# Editing a nanobody against a thioredoxin

Target, thioredoxin from Mesoterricola: MSTPFPAVDDATFREAVASGTTLVDVWAPWCGACRTLGATLQQLAPALDPALKVVQLDSEANPATAAALGVLALPTLLLFRDGALVGRRVGALGRQGILAFVAGD

Starting nanobody: QVQLQESGGGLVQAGGSLRLSCAASGRTDSILTMGWFRQAPGKEREFVAAVEFLDGSTYYADSVKGRFTISRDNAKNTVFLQMNSLKPEDTAVYYCAGSKSIRLVEDESKYPYWGKGTQVTVSS

This is the structural model for those sequences.
């Protein structure tokens, strides 16, 4: 059984993305497509670059961070590199889409 | 894309105040920092102030600390620069800039988005 990805919140988000490469899974409890994406991401964990940090942000519980990130629809994946937002993908995404997103630079 | 539009520049006597505005429009969802830079005639462009959106941290050049205040209106993607106690050496074209990064906010190379600038002239 896989270990869940760490959660971040309004207080911890900035430091979580400030250095290294971080994939942010923005979700909400009412979002079924978010649960599907999260499950796919969990299954992919062994295939992901071990240097890639993966964190989850509950947008309903953390509206300030979701607003600052310009999140308007769910699910949303964000890719950060050394504090810079370098990628954004809105909507349902399967295994190959996730892999392309984190690799695509 | 992203468009930045400055307003509020003009002529003011030394000791006076001006308030600059910068409105961001277009695909602004990736902007995490907005800042102000200025360029006086014959000088290199220099950092003035920035606000980082994730935690609201503000940054100021030493030459403007205590006189200038940067703020923003989250609902409008607009930043403001309140400039008080203006001096003739504050005379410059002021540029608004936007960045996708929360780091190195004083480094102009981190800002891909720039406005056209607004002239501020401070007479003695």
């Amino acid at each position: 059984m896989s270990t869940p990805f760490p959660a971040v919140d309004d207080a911890t988000f900035r430091e979580a993305v400030a250095s290294g490469t971080t994939l942010v899974d923005v979700w909400a409890p009412w979002c079924g497509a978010c649960r599907t994406l999260g499950a796919t991401l969990q299954q992919l964990a062994p295939a992901l670059d071990p240097a890639l940090k993966v964190v989850q942000l509950d947008s309903e519980a953390n509206p300030a961070t979701a607003a600052a990130l310009g999140v308007l629809a769910l699910p949303t994946l964000l890719l950060f590199r050394d504090g810079a937002l370098v990628g954004r993908r809105v909507g349902a995404l399967g295994r190959q889409g996730i892999l392309a997103f984190v690799a695509g630079d | 894309q992203v468009q930045l539009q400055e307003s509020g520049g003009g002529l003011v006597q030394a000791g006076g105040s001006l308030r600059l505005s910068c409105a961001a429009s277009g695909r602004t969802d990736s902007i995490l920092t907005m800042g102000w830079f200025r360029q006086a005639p014959g000088k290199e462009r220099e950092f003035v102030a920035a606000v980082e959106f994730l935690d609201g941290s503000t940054y100021y050049a030493d030459s403007v600390k205590g006189r200038f205040t940067i703020s923003r209106d989250n609902a409008k993607n607009t930043v403001f620069l309140q400039m008080n106690s203006l001096k003739p050496e504050d005379t410059a074209v002021y540029y608004c800039a936007g960045s996708k990064s929360i780091r190195l906010v004083e480094d102009e190379s981190k800002y891909p988005y720039w406005g056209k600038g607004t002239q501020v002239t401070v007479s003695s």

The site spans target helices (Phe13, Arg14, Ala18, Leu69), strands (Phe80, Ala84 to Arg88) and a loop (Asp82, Gly83). In the binder's CDR1, Asp29 forms a salt bridge with Arg88 and Leu32 rests against Phe80. In CDR2, Glu52 and Asp55 pair with Arg14, while Leu54 lies against Phe13, Arg14 and Leu69. CDR3 makes backbone hydrogen bonds with Gly83 and Leu85.

Numbering is sequential along each chain. All structures and outcomes here are computed predictions that no experiment has verified.

## 1. S30N and R103N

Together, S30N in CDR1 and R103N in CDR3 are computed to be favorable. Ser30 only grazes the target's Leu85 and Arg88, whereas Asn30 rests against Leu85 and hydrogen-bonds to Arg88. Asn103 gives up the arginine's packing against target Gly83, but keeps a hydrogen bond to the Ala18 backbone and also reaches that of Asp82. Either amide could account for the gain, and both are carried forward.

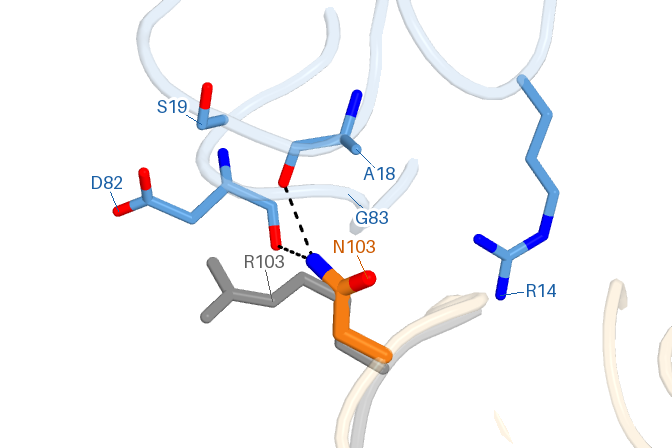
R103N, with the old side chain in gray, the new one in orange, and target residues including Ala18, Asp82 and Gly83 in blue. Throughout, dashed lines are the polar contacts of just the one model drawn; the discussion ignores those that don't recur across predictions.

## 2. F53I

The CDR2 edit F53I is a predicted loss. Ile53 sits more closely against target Ala68 than Phe53 does, but the binder's neighboring Leu54 loses its packing with target Arg14. The branched side chain may shift the loop at its neighbor's expense. Phe53 stays.

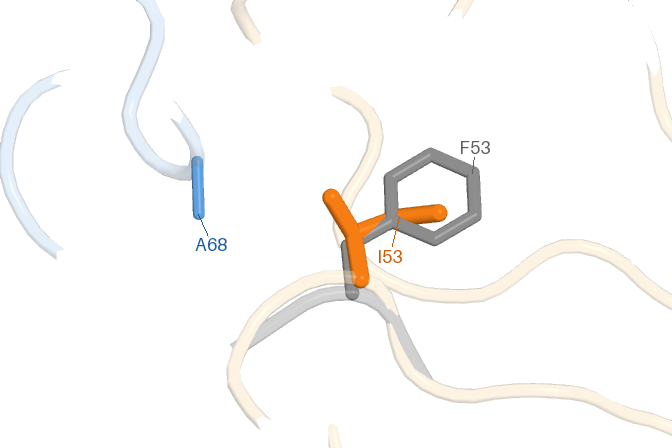
F53I beside target Ala68.

## 3. D29P, N30Y and L54D

Combining D29P and N30Y in CDR1 with L54D in CDR2 is predicted to be strongly deleterious. The mutant cannot be placed reliably on the target, so only the old contacts offer clues. Proline removes the charge that pairs with target Arg88, tyrosine replaces an amide bonded to that arginine, and aspartate brings a charge to the nonpolar Phe13 and Leu69. Their effects cannot be separated here, and none is kept.

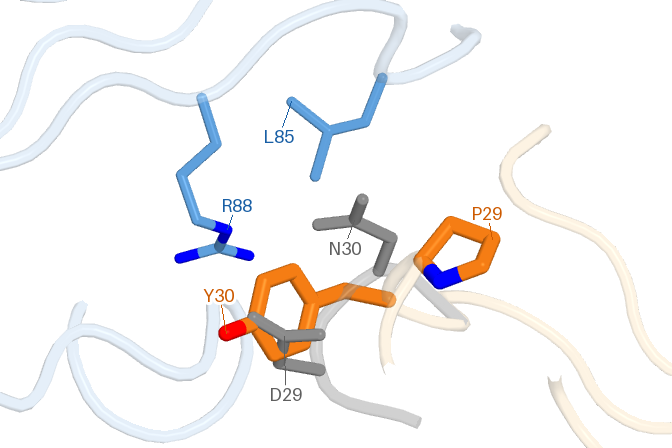
N30Y and D29P laid onto the earlier design's pose, near target Leu85 and Arg88.

## 4. E52Q and L54I

E52Q with L54I, both in CDR2, is predicted to be neutral. Gln52 still touches target Arg14 but cannot form the salt bridge, and Ile54 keeps the leucine's partners. The binder's Ser57 and Tyr59 gain hydrogen bonds to Arg14 as Ile102 loses its own, and Leu32 reaches target Leu69. These new contacts may offset the lost ones. The best design so far remains mutant 1.

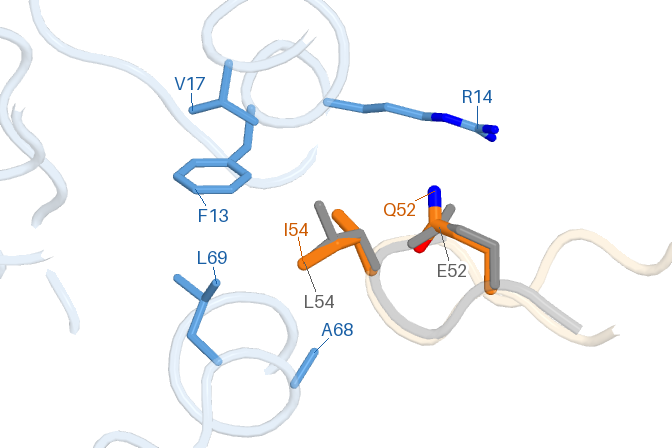
L54I and E52Q with target Phe13, Arg14 and Leu69.

## 5. L54I

On its own, L54I leaves predicted binding about the same. Isoleucine meets the target's Phe13, Arg14 and Leu69 just as leucine does, suggesting that this largely nonpolar patch accepts either shape. Leu54 is retained.

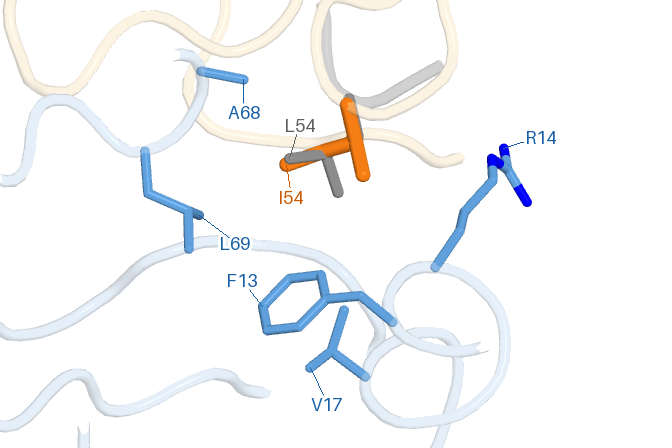
L54I among target Phe13, Arg14, Val17, Ala68 and Leu69.

## 6. Y59L

Y59L, in CDR2, is predicted to weaken binding. Tyr59 only brushes target Arg14, and Leu59 makes no lasting contact. Elsewhere, the binder's Glu52 gains packing with Arg14, while Asn103 loses its hydrogen bond to target Ala18. The tyrosine may help position the binding loops indirectly, and it stays.

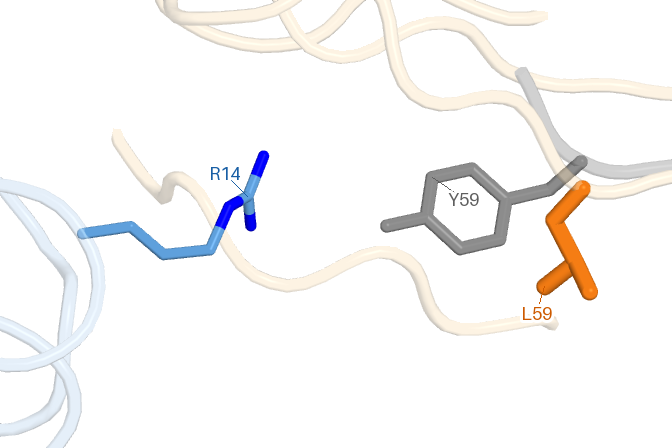
Y59L near target Arg14.

## 7. N30R and L54I

A large predicted loss follows from pairing N30R with L54I. Arg30 holds neither of the asparagine's target partners, Leu85 and Arg88, and the binder's Asp29 loses packing with Arg88. Ile54 keeps only target Phe13, although the binder's Glu52 and Tyr59 gain contacts with Arg14.

Since L54I alone is neutral, N30R is the likely cause, by itself or in combination. Its positive charge may be repelled by Arg88. Both edits are dropped.

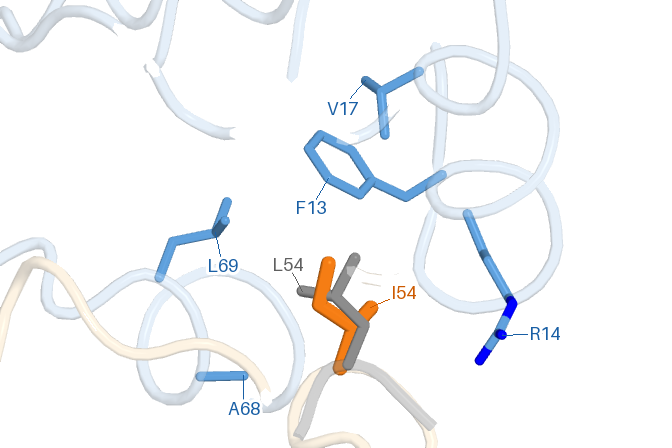
L54I with target Phe13, Arg14 and Leu69.

## 8. D55L, G56D and L104D

D55L and G56D in CDR2, with L104D in CDR3, are predicted to be beneficial. Asp55, despite its salt bridge in the starting design, has only slight contact with target Arg14 in the best design so far. Leu55 lies against that arginine, whose long side chain offers nonpolar surface as well as charge.

Positions 56 and 104 have no persistent target contact before or after. Leu55 is thus a plausible source of the gain, but the aspartates could act through loop shape or overall charge. All three edits are carried forward.

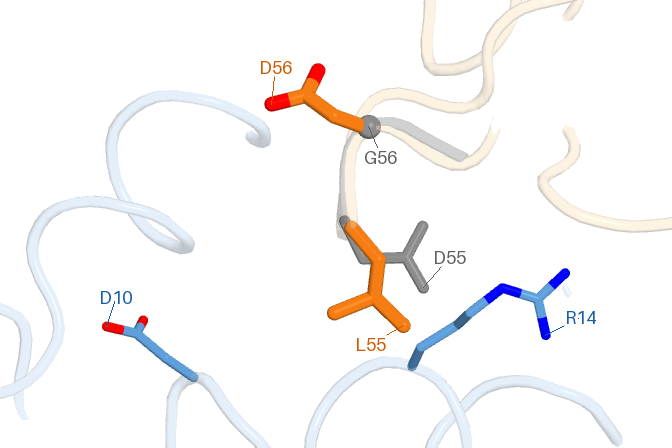
D55L and G56D near target Asp10 and Arg14.

## 9. N30Y

N30Y alone is predicted to strengthen binding. Where Asn30 reaches only the target's Leu85 and Arg88, Tyr30 stretches along Leu85, Val86, Gly87 and Arg88 and hydrogen-bonds to the Arg88 backbone. A flat ring probably suits this strand because Gly87 has no side chain to obstruct it. The result also suggests that the loss in mutant 3 involves D29P, L54D or both. This becomes the best design so far.

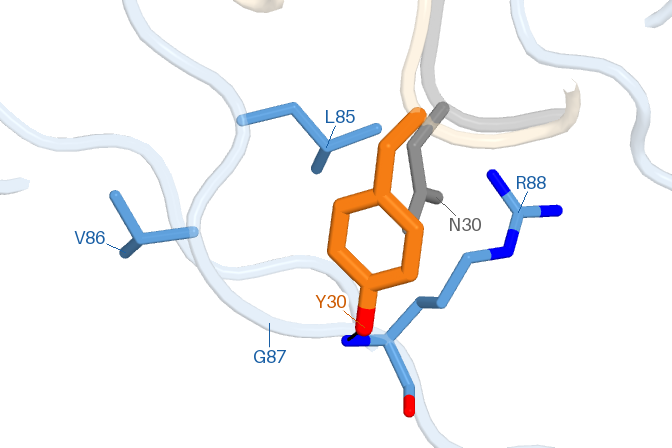
N30Y with target Leu85, Val86, Gly87 and Arg88.

## 10. Y30F and L32Y

The CDR1 pair Y30F and L32Y is computed to be highly unfavorable. No dependable binding geometry emerges. Phe30 lacks the hydroxyl that probably bonds to the target's Arg88 backbone, and Tyr32 may be too bulky or polar for the leucine's place against target Phe80. Either could be responsible, and neither is adopted.

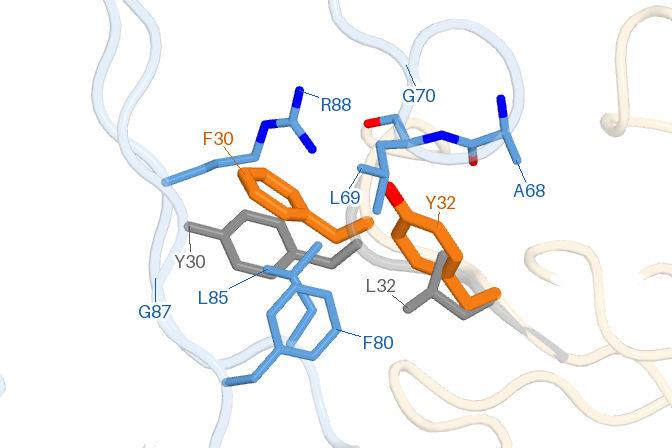
Y30F and L32Y overlaid on the earlier design's pose, with target Phe80, Leu85, Gly87 and Arg88.

## 11. L32T, S101I and I102W

L32T in CDR1, with S101I and I102W in CDR3, is predicted to weaken binding greatly. The mutant's position on the target is uncertain, so its contacts are unknown. Threonine offers target Phe80 less nonpolar surface, and isoleucine adds bulk where Ser101 meets target Ala84. Ile102 fits among the target's Arg14, Ala18 and Gly83, where tryptophan could push the loop away and break its backbone hydrogen bonds. All three edits are discarded.

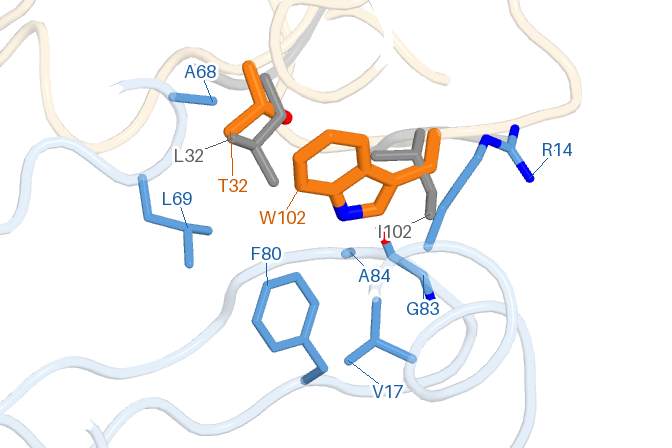
I102W and L32T placed on the earlier design's pose, with target Arg14, Phe80, Gly83 and Ala84.

## 12. D29Y

The single CDR1 edit D29Y brings a large predicted loss. Tyr29 still leans on target Arg88, but the salt bridge and the backbone hydrogen bond made by Asp29 are gone. Packing alone apparently cannot replace these polar interactions, so Asp29 stays.

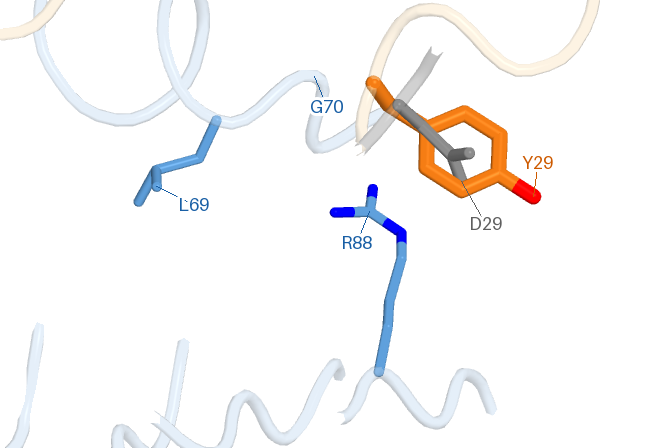
D29Y near target Leu69, Gly70 and Arg88.

## 13. Y30T and K100R

Y30T in CDR1 with K100R in CDR3 is computed to be unfavorable. Thr30 loses the tyrosine's hold on the target strand from Leu85 to Arg88. Arg100 preserves the lysine's backbone hydrogen bond with target Leu85, which does not directly involve the side chain. The contacts therefore point to position 30, though the edits are not tested separately. Neither is kept.

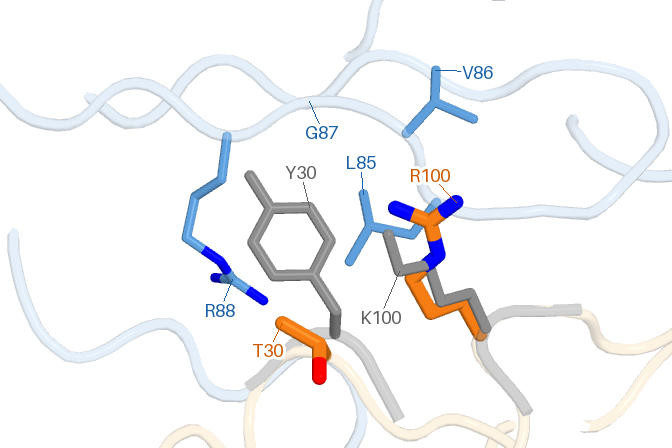
Y30T and K100R with target Leu85 through Arg88.

## 14. L32F and I102D

L32F in CDR1 and I102D in CDR3 are together predicted to be severely deleterious. The modelled complex is too uncertain to interpret. Phe32 may crowd target Phe80, while Asp102 removes the nonpolar surface that meets the target's Arg14, Ala18 and Gly83. Any attraction between the new acid and Arg14 appears insufficient to rescue this pair, which is set aside.

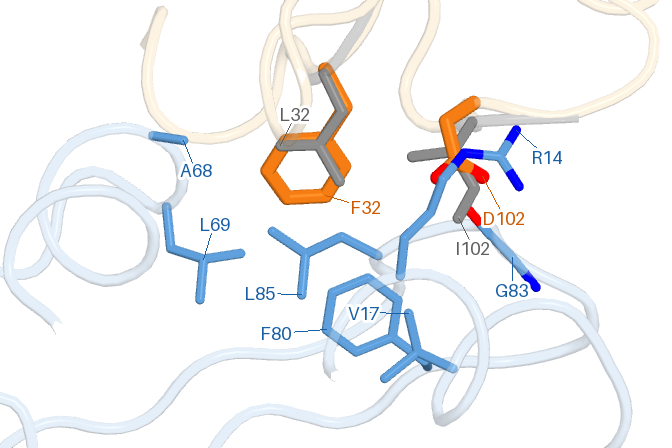
I102D and L32F laid onto the earlier design's pose, with target Arg14, Val17, Phe80 and Gly83.

## 15. R27T and Y30Q

Making R27T and Y30Q in CDR1 gives a predicted loss. Thr27 gives up the arginine's marginal contact with target Arg88. Gln30 merely skims target Leu85, leaving the rest of the tyrosine's footprint uncovered, which seems the likelier cause. The best design so far is unchanged.

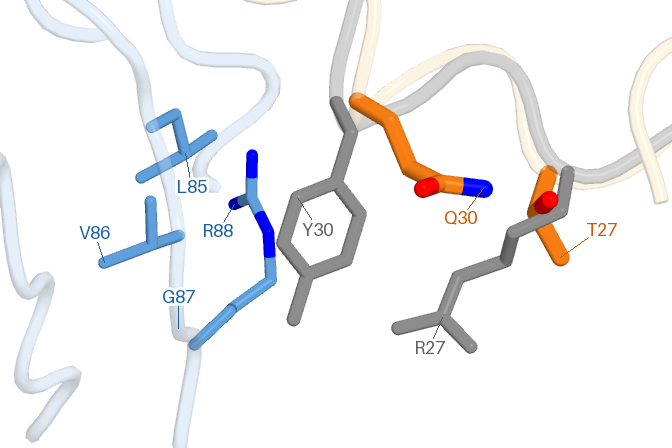
Y30Q and R27T with target Leu85, Val86, Gly87 and Arg88.

## 16. L55W and N103I

L55W in CDR2 plus N103I in CDR3 is predicted to be deleterious. Trp55 keeps contact with target Arg14, adds Ala11 and hydrogen-bonds to the Asp10 backbone. Ile103 touches target Gly83 but lacks the asparagine's bonds to the Ala18 and Asp82 backbones.

The binder's Leu32 gains target Leu69, but Glu52 loses its salt bridge, Leu54 its packing with Arg14, and Ile102 its packing with Ala18. The new contacts seem not to repay the disturbed ones, and neither edit is retained.

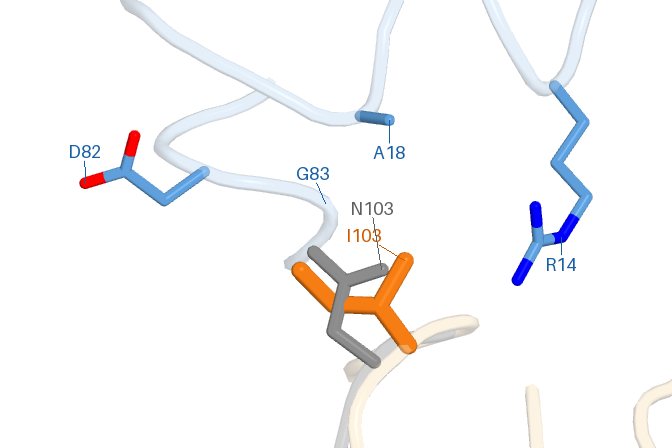
N103I with target Arg14, Ala18, Asp82 and Gly83.

## The final design and what the target favors

The best design overall is mutant 9: QVQLQESGGGLVQAGGSLRLSCAASGRTDYILTMGWFRQAPGKEREFVAAVEFLLDSTYYADSVKGRFTISRDNAKNTVFLQMNSLKPEDTAVYYCAGSKSINDVEDESKYPYWGKGTQVTVSS

It differs from the start by S30Y, D55L, G56D, R103N and L104D, which together give a large predicted gain and a confidently modelled interface.

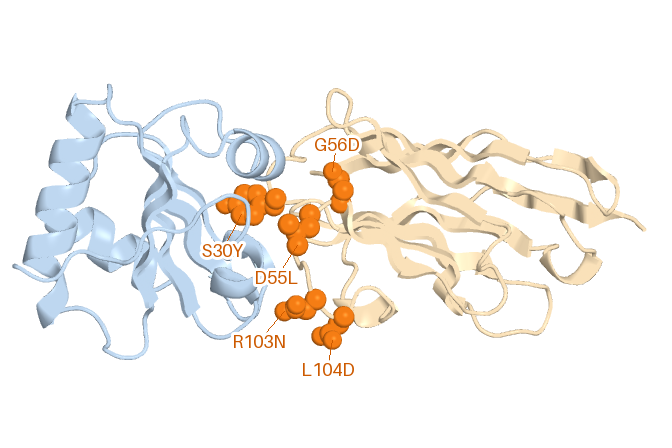
The final complex, with the target in pale blue, the binder in pale orange and the side chains that differ from the start as orange spheres.

Along the target strand from Leu85 to Arg88, the predictions favor aspartate at binder position 29 to pair with Arg88, and tyrosine at 30 to cover the strand and bond to its backbone. Single edits support both choices.

Around target Arg14, they favor leucine or isoleucine at binder position 54, with Phe53 and Tyr59 left in place. Glu52 supplies a salt bridge, although glutamine is tolerated alongside Ile54. Leu55 belongs to a favorable set of edits, as does Asn103, whose amide suits the target backbone at Ala18 and Asp82.

The binder's Lys100, Ser101 and Ile102 hold the target from Gly83 to Leu85, largely through backbone hydrogen bonds, and Leu32 covers Phe80. Medium-sized aliphatic side chains look safest at 32 and 102, though that evidence comes only from combined edits.

The predictions argue against removing the acid at 29 and, more tentatively, against a positive charge or a smaller polar residue in place of Tyr30, acids at 54 or 102, and large rings at 32 or 102.